Biochemist: The target is an anti-sigma factor antagonist from Bacteroidota. Where is the site?

Structural biologist: On a mostly helical surface mixing hydrophobic and polar side chains. Every structure and outcome here is computed, with no experimental confirmation.

Biochemist: The target sequence is: MINTEKRGRIEIVSLTESKLNALTAETFREEVTLLFSENNSRVIINLTGVDYIDSTGFGALLSLLRVAKNNYGMLKLCSPEEPVKKIFSTLHLDSIFEIYSNLDECLKSFS

Our first template is this nanobody, numbered sequentially rather than by an antibody scheme: QVQLQESGGGLEQAGDSLRLSCAASGLTSDDDTMGWFRQAPGKEREFVAYIVSFVDLTYYTNSVKGRFTISRDNAKNTVYLQMNSLKPEDTAVYYCARLEEISLSTDEEDYDYWGQGTQVTVSS

Predicted structure:
């Protein structure tokens, strides 16, 4: 469901599917949750290639944000495609998540 | 068993305000989405608003934006719907609903528990 790449202490997650919906969201949530098994984890979800997120998919992202906070970790998003970016804005999720235009800007945010 | 009880419905005139309450009991998890739905006579039940636990995130159907405000008091396990500037088309039975996970759903079929409803009638 996901591919991971590690850069220093940061885990970079990408989806193998283009859609985060009722069919894929639970598996995605479960797999990413494992990356927070230890405290102070740093995770980036790279949304490149994701062209659709429904209410279940956004719920999964919010659940992962809660997991990150409970484990004193960090969850950031990057590279949302335009249709997804507009939905984040419409749902006011851009005030809830840290979202960056691309991976490089997101990596810099960890200082 | 989760139980939801609405209160606060009544007869109002157009332009008036009314606050609905939804008291929840039997909660086994802090993760939820709480919603208000309404059913006007002869119509299907429709989404009004939701509020998501954990974050201060709310969402409204277009016809109530700017007039209705959903809020919650976690100490009392109660969700509110403040209805301002009421219109006759707001006349409906209002239902409180709970989805037992964090979700942004406006689809009534996704919600797990429902109250019995409270009648709101708005005369012109």
């Amino acid at each position: 469901m996901i591919n991971t790449e590690k850069r220093g202490r940061i885990e970079i997650v990408s989806l193998t599917e283009s859609k985060l919906n009722a069919l894929t969201a639970e598996t995605f949530r479960e797999e990413v949750t494992l990356l927070f098994s230890e405290n102070n984890s740093r995770v980036i979800i790279n949304l490149t290639g994701v062209d659709y997120i429904d209410s279940t998919g956004f719920g999964a992202l919010l659940s992962l944000l809660r997991v990150a906070k409970n484990n004193y970790g960090m969850l950031k998003l990057c590279s949302p495609e335009e249709p997804v970016k507009k939905i984040f804005s419409t749902l006011h999720l851009d005030s809830i998540f840290e979202i960056y235009s691309n991976l490089d800007e997101c990596l810099k945010s960890f200082s | 068993q989760v139980q939801l009880q609405e209160s606060g419905g009544g007869l109002e005139q157009a332009g008036d305000s009314l606050r609905l309450s939804c008291a929840a009991s039997g909660l086994t998890s802090d993760d939820d989405t709480m919603g208000w739905f309404r059913q006007a006579p002869g119509k299907e039940r429709e989404f009004v608003a939701y509020i998501v636990s954990f974050v201060d995130l709310t969402y409204y159907t277009n016809s109530v934006k700017g007039r209705f405000t959903i809020s919650r008091d976690n100490a009392k396990n109660t969700v509110y719907l403040q209805m301002n500037s009421l219109k006759p088309e707001d006349t409906a039975v209002y239902y409180c609903a709970r989805l037992e996970e964090i979700s942004l759903s406006t689809d009534e079929e996704d919600y797990d528990y429902w109250g019995q409803g409270t009648q709101v009638t708005v005369s012109s």

The first candidate carries F54D and I102Q. In the binder, CDR2's Phe54 rests on target Leu65 and Arg66, and CDR3's Ile102 on target Leu62. Stronger, weaker or unchanged?

Structural biologist: Predicted much weaker, with no reliable pose. Polar side chains probably suit these hydrophobic contacts poorly.

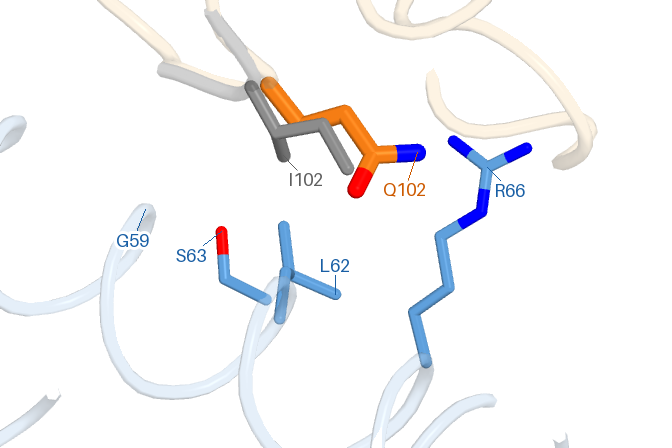
I102Q overlaid on the template's pose near target Leu62, with the old side chain gray, the new orange and target residues blue. Each close-up shows one of several predicted models, with close polar atoms joined by dashes; a bond that most other predictions lack is treated as absent in the text.

Biochemist: Take D31E with F54L. CDR1's Asp31 forms a salt bridge with target Arg66, which Phe54 also touches. Would they destabilise the complex?

Structural biologist: Likely yes, severely; no convincing pose emerges. Charge and hydrophobicity are preserved, so shape may matter.

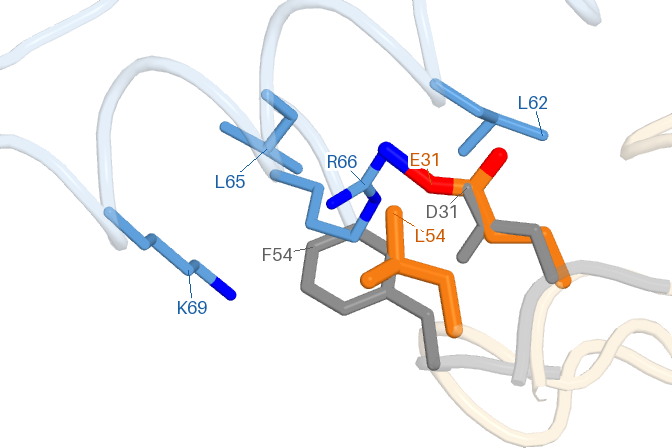
F54L and D31E near target Leu65 and Arg66.

Biochemist: Now L57Y and L104I. Leu57 contacts target His92 and Leu93; Leu104 contacts target Ser55, Phe58 and Leu62. Would this beat the template?

Structural biologist: Probably not; they are predicted even. Tyr57 hydrogen-bonds to the target's Leu91 backbone and reaches Ile96, but Ile104 loses target Leu62 and Val55 loses target Ile96. Gains and losses may cancel.

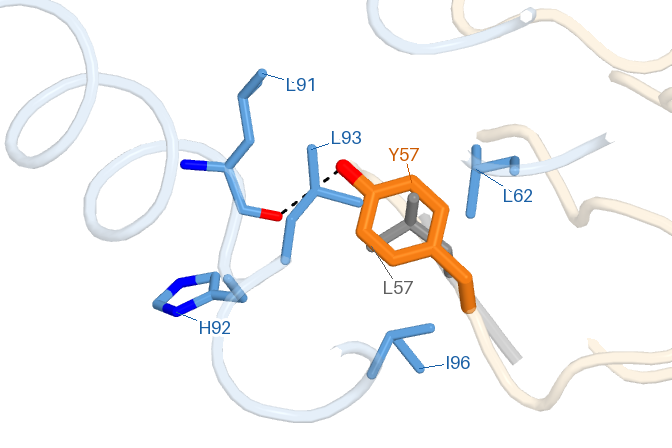
L57Y near target Leu91, Leu93 and Ile96.

Biochemist: Consider D32T, Y59F, I102L and S103K. Asp32 has no steady partner, Tyr59 meets target Leu91, Ile102 meets target Leu62, and Ser103 grazes target Ser55 and Gly59. Is the binder improved?

Structural biologist: The prediction says so, and this becomes the template. Leu102 adds target Ser63 and Lys103 settles against target Ser55, which Leu104 releases. Phe59 keeps target Leu91; Thr32 stays free. Closer CDR3 packing may help, though no change is isolated.

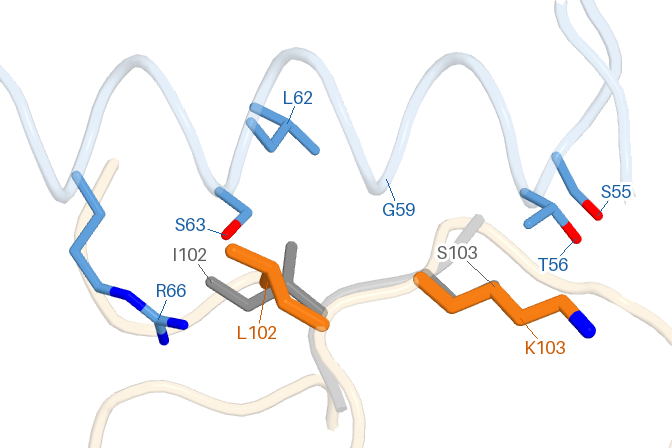
I102L and S103K near target Ser55, Leu62 and Ser63.

Biochemist: Apply L57Y and L104I here, where both leucines touch target Leu62 and Leu93. Stronger or weaker?

Structural biologist: Much weaker in the model, without a trustworthy pose. Perhaps this template depends more on those leucines' fit.

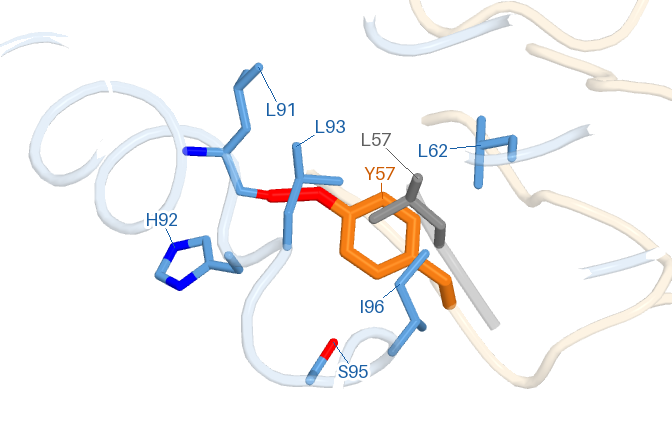
L57Y near target Leu62, His92 and Leu93.

Biochemist: Next, F59P and L104F. Phe59 lies on target Leu91, and Leu104 on target Phe58, Leu62 and Leu93. Stronger, weaker or unchanged?

Structural biologist: Predicted far weaker, with no dependable pose. Proline could distort the binder's strand, or phenylalanine crowd the hydrophobic patch.

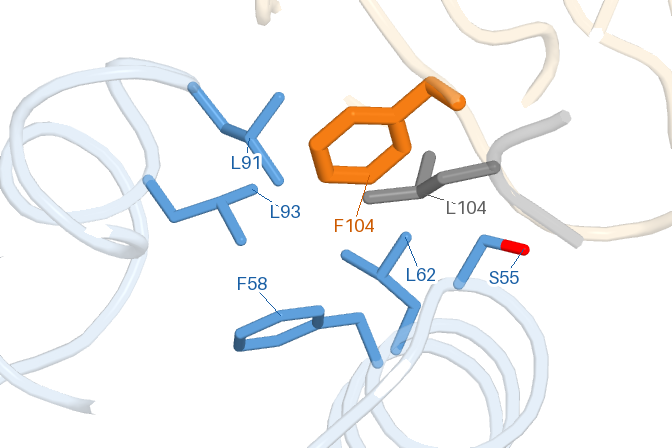
L104F near target Phe58, Leu62 and Leu93.

Biochemist: What about V55F with L99A? Val55 touches only target Ile96, and Leu99 has no lasting target contact. Would they destabilise the complex?

Structural biologist: No, it is likely greatly stabilised, and both are carried forward. Phe55 spans target Leu62, Leu65, Arg66 and Ile96, while Ala99 makes no steady contact. The ring plausibly covers hydrophobic surface that valine cannot reach.

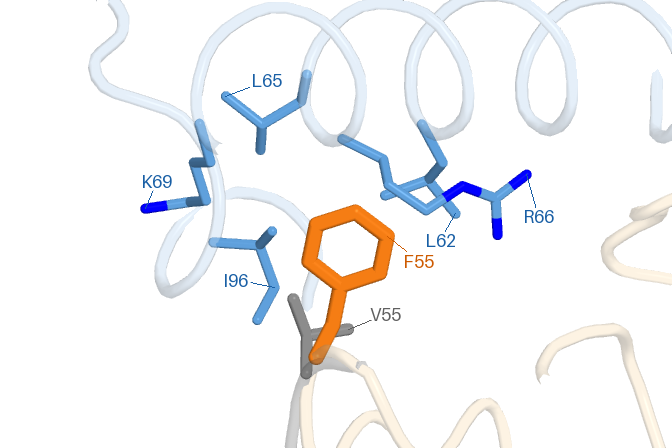
V55F near target Leu62, Leu65, Arg66 and Ile96.

Biochemist: Try D31E, T58R, L104M and S105L. Asp31's backbone hydrogen-bonds to target Arg66, and Thr58 brushes target His92. Leu104 sits on the hydrophobic patch and shares a backbone hydrogen bond with target Ser55, which Ser105 skims. Would this beat the template?

Structural biologist: It is expected to fall far short. Glu31 makes a salt bridge, Arg58 still only brushes the target and Met104 packs broadly, but Leu105 loses touch. Both backbone hydrogen bonds disappear, which may explain the drop.

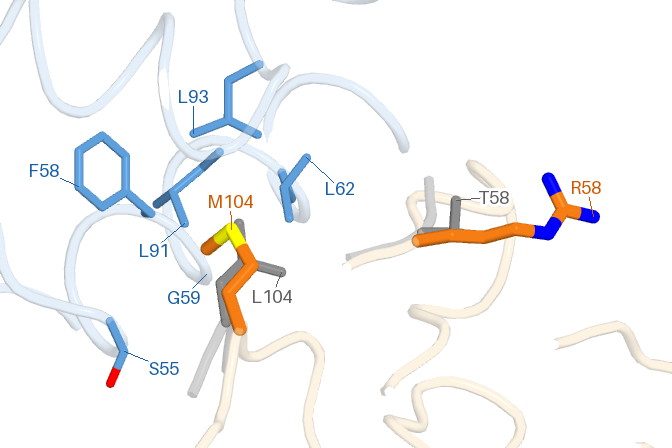
L104M and T58R, with target Ser55, Phe58 and Leu62.

Biochemist: Then Y50F, F54M, L57H and F59W. Tyr50 grazes target Leu91 and Phe59 rests on it; Phe54 meets target Arg66 and Lys69; Leu57 meets target His92 and Leu93. Any improvement?

Structural biologist: No, predicted binding worsens sharply. His57 bonds to the target's Leu91 backbone and Trp59 adds target Thr90 and His92, but Phe50 loses contact and Met54 loses target Lys69. Methionine may replace the flat ring poorly.

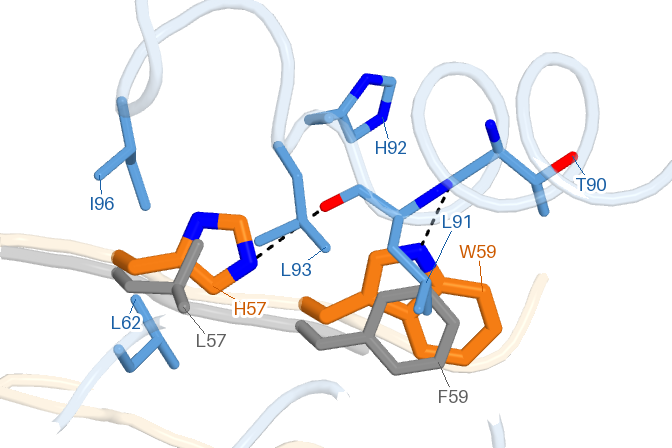
L57H and F59W near target Thr90, Leu91 and His92.

Biochemist: Suppose F55V and E100K. Phe55 covers target Leu62, Leu65, Arg66 and Ile96; Glu100 has no steady partner. Stronger or weaker?

Structural biologist: Predicted far weaker. Val55 retains only target Ile96, and Lys100 finds no partner. Since Ala99 remains, this points toward Phe55 behind the earlier gain, though the charge reversal clouds that inference.

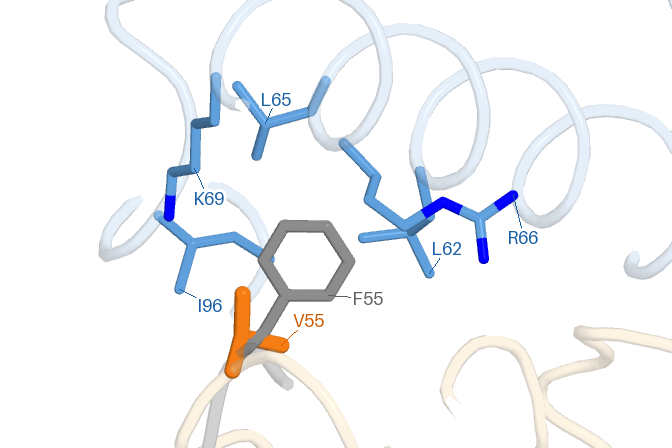
F55V near target Leu62, Leu65 and Ile96.

Biochemist: Now L57F and K103N. Leu57 lies against target His92 and Leu93, and Lys103 here just skims target Ser55 and Thr56. Stronger, weaker or unchanged?

Structural biologist: Weaker, by prediction. Phe57 trades target His92 for Leu91 and Ile96, without a hydrogen bond, and Asn103 stays peripheral. These contacts don't clearly explain the decline.

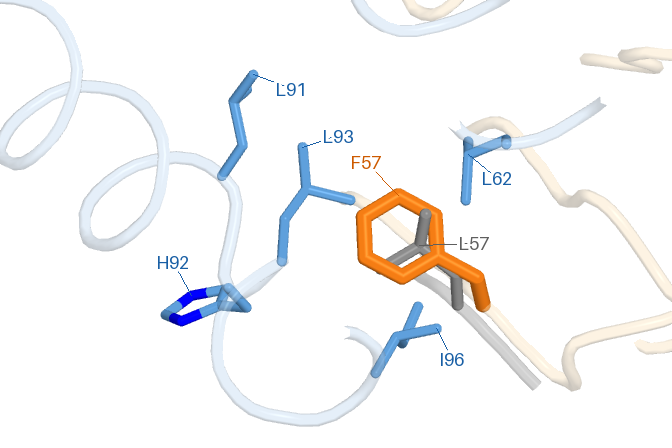
L57F near target Leu91, Leu93 and Ile96.

Biochemist: Would L57A with L102I destabilise the complex? Leu57 has those same partners, and Leu102 covers target Gly59 and Leu62.

Structural biologist: Likely yes. Ile102 keeps both contacts, whereas Ala57 merely grazes target Ile96. Alanine probably leaves hydrophobic surface uncovered.

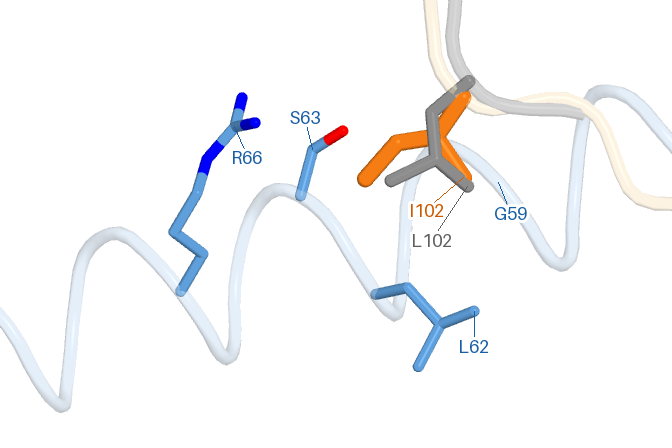
L102I near target Gly59 and Leu62.

Biochemist: Take F59L and S105A, whose original residues rest on target Leu91 and skim target Ser55, respectively. Would this beat the template?

Structural biologist: No, it is predicted far behind. Leu59 keeps its partner, but Ala105 loses contact, Asp31 loses its backbone hydrogen bond and Leu104 slips off target Leu62. The binder may be seated differently.

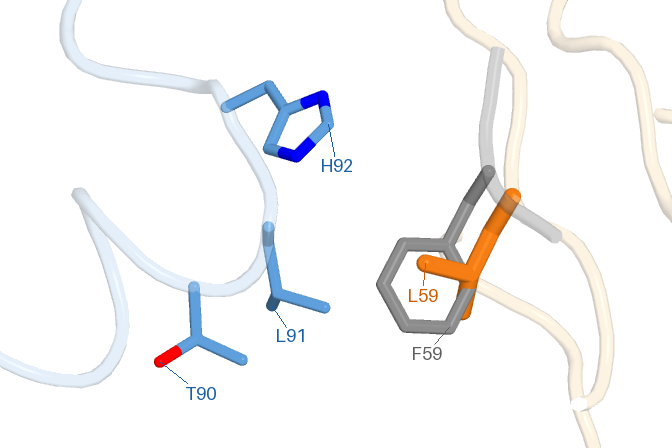
F59L near target Thr90, Leu91 and His92.

Biochemist: Consider F54E, L57N, L104Y and S105Y. Phe54 touches target Arg66 and Lys69, Leu57 and Leu104 share target Leu93, and Leu104 and Ser105 meet target Ser55. Is the binder improved?

Structural biologist: No, predicted binding is far worse, with no credible pose. CDR2 probably sacrifices hydrophobic packing, even though glutamate complements the nearby positive charges, and the tyrosines may crowd CDR3.

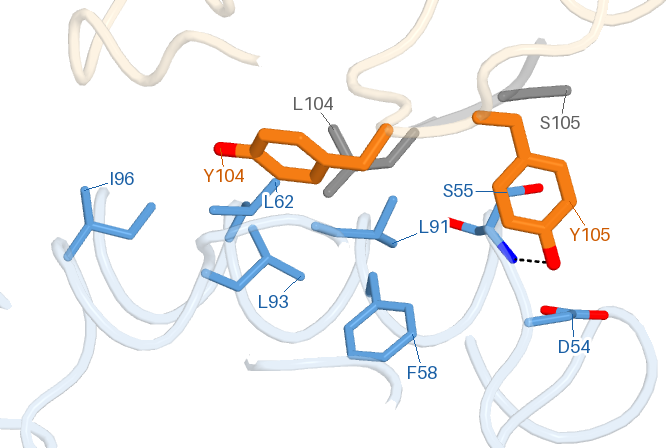
L104Y and S105Y near target Ser55, Phe58 and Leu62.

Biochemist: Put L57Y and L104I on this template. Leu57 contacts target His92 and Leu93; Leu104 contacts target Ser55, Phe58, Leu62 and Leu93. Stronger or weaker?

Structural biologist: Predicted stronger, so both join the template. Tyr57 bonds to the target's Leu91 backbone and covers Leu93 and Ile96. Ile104 gives up target Leu93 but keeps the rest, including its backbone bond. This pair has now tied, lost and won, so context matters; perhaps Phe55 steadies an arrangement that accommodates it.

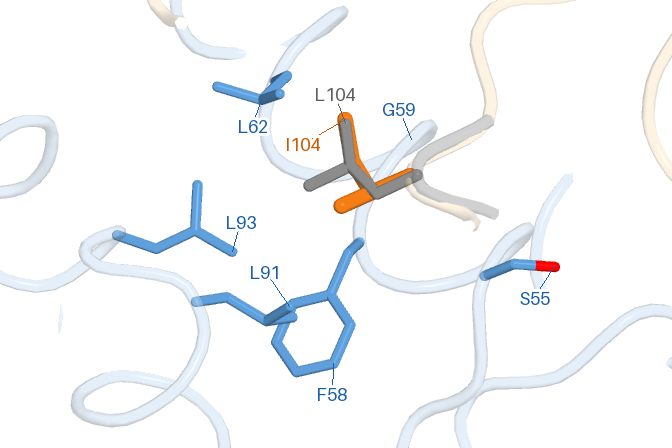
L104I near target Ser55, Phe58 and Leu62.

Biochemist: Now Y57H, F59V, L102F and I104P. Tyr57 bonds to target Leu91, and Phe59 touches it and His92. Leu102 covers target Gly59, Leu62 and Ser63, and Ile104 bonds to target Ser55. Stronger, weaker or unchanged?

Structural biologist: About unchanged in the prediction, so the template stays. His57 keeps the hydrogen bond and takes up target His92, which Val59 loses. Phe102 adds target Arg66. Pro104 keeps its packing, but backbone bonds at binder positions 104 and 31 vanish. Extra packing may compensate.

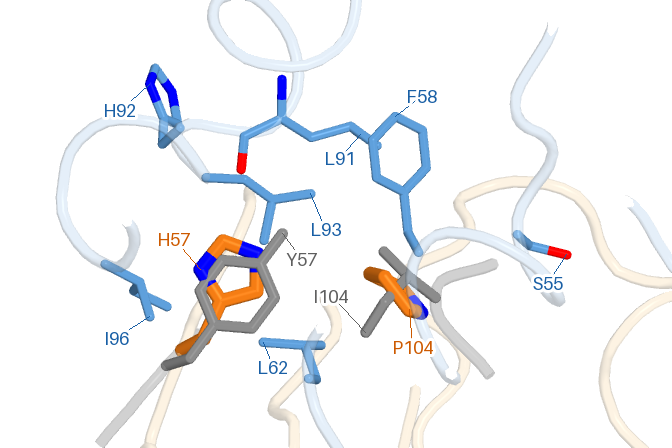
I104P and Y57H near target Phe58, Leu62 and Leu91.

Biochemist: Which design is best overall?

Structural biologist: The one carrying D32T, V55F, L57Y, Y59F, L99A, I102L, S103K and L104I, predicted far stronger than the start, with a confidently modelled interface: QVQLQESGGGLEQAGDSLRLSCAASGLTSDDTTMGWFRQAPGKEREFVAYIVSFFDYTFYTNSVKGRFTISRDNAKNTVYLQMNSLKPEDTAVYYCARAEELKISTDEEDYDYWGQGTQVTVSS

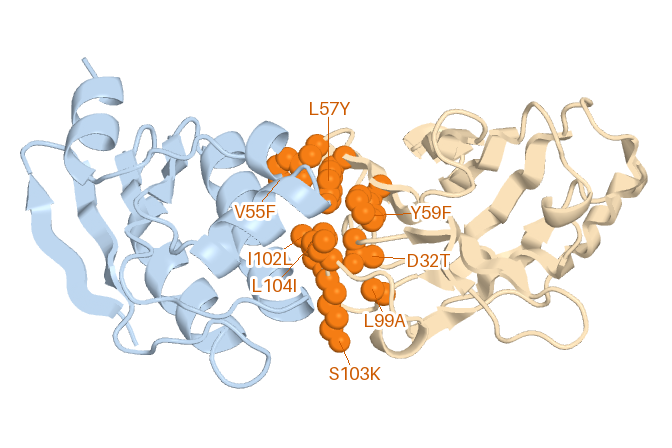
The final complex, with the target pale blue, the binder pale orange and changed side chains as orange spheres.

Biochemist: So what does this target want?

Structural biologist: The predictions favor broad hydrophobic coverage edged by hydrogen bonds. In CDR2, that means Phe55 over target Leu62, Leu65 and Ile96, Phe54 along target Arg66 and Lys69, and Phe59 on target Leu91. Binder position 57 suits a ring that can hydrogen-bond to that leucine's backbone, depending on context.

In CDR3, they favor hydrophobic residues at 102 and 104 over target Gly59, Phe58 and Leu62, with Ile104's backbone and Asp110 bonding to target Ser55. In CDR1, Asp31 pairs with target Arg66.

They disfavor replacing Phe54, shrinking Phe55, alanine at 57 and aromatics at 104. All these changes came in combinations, so each individual preference remains an inference.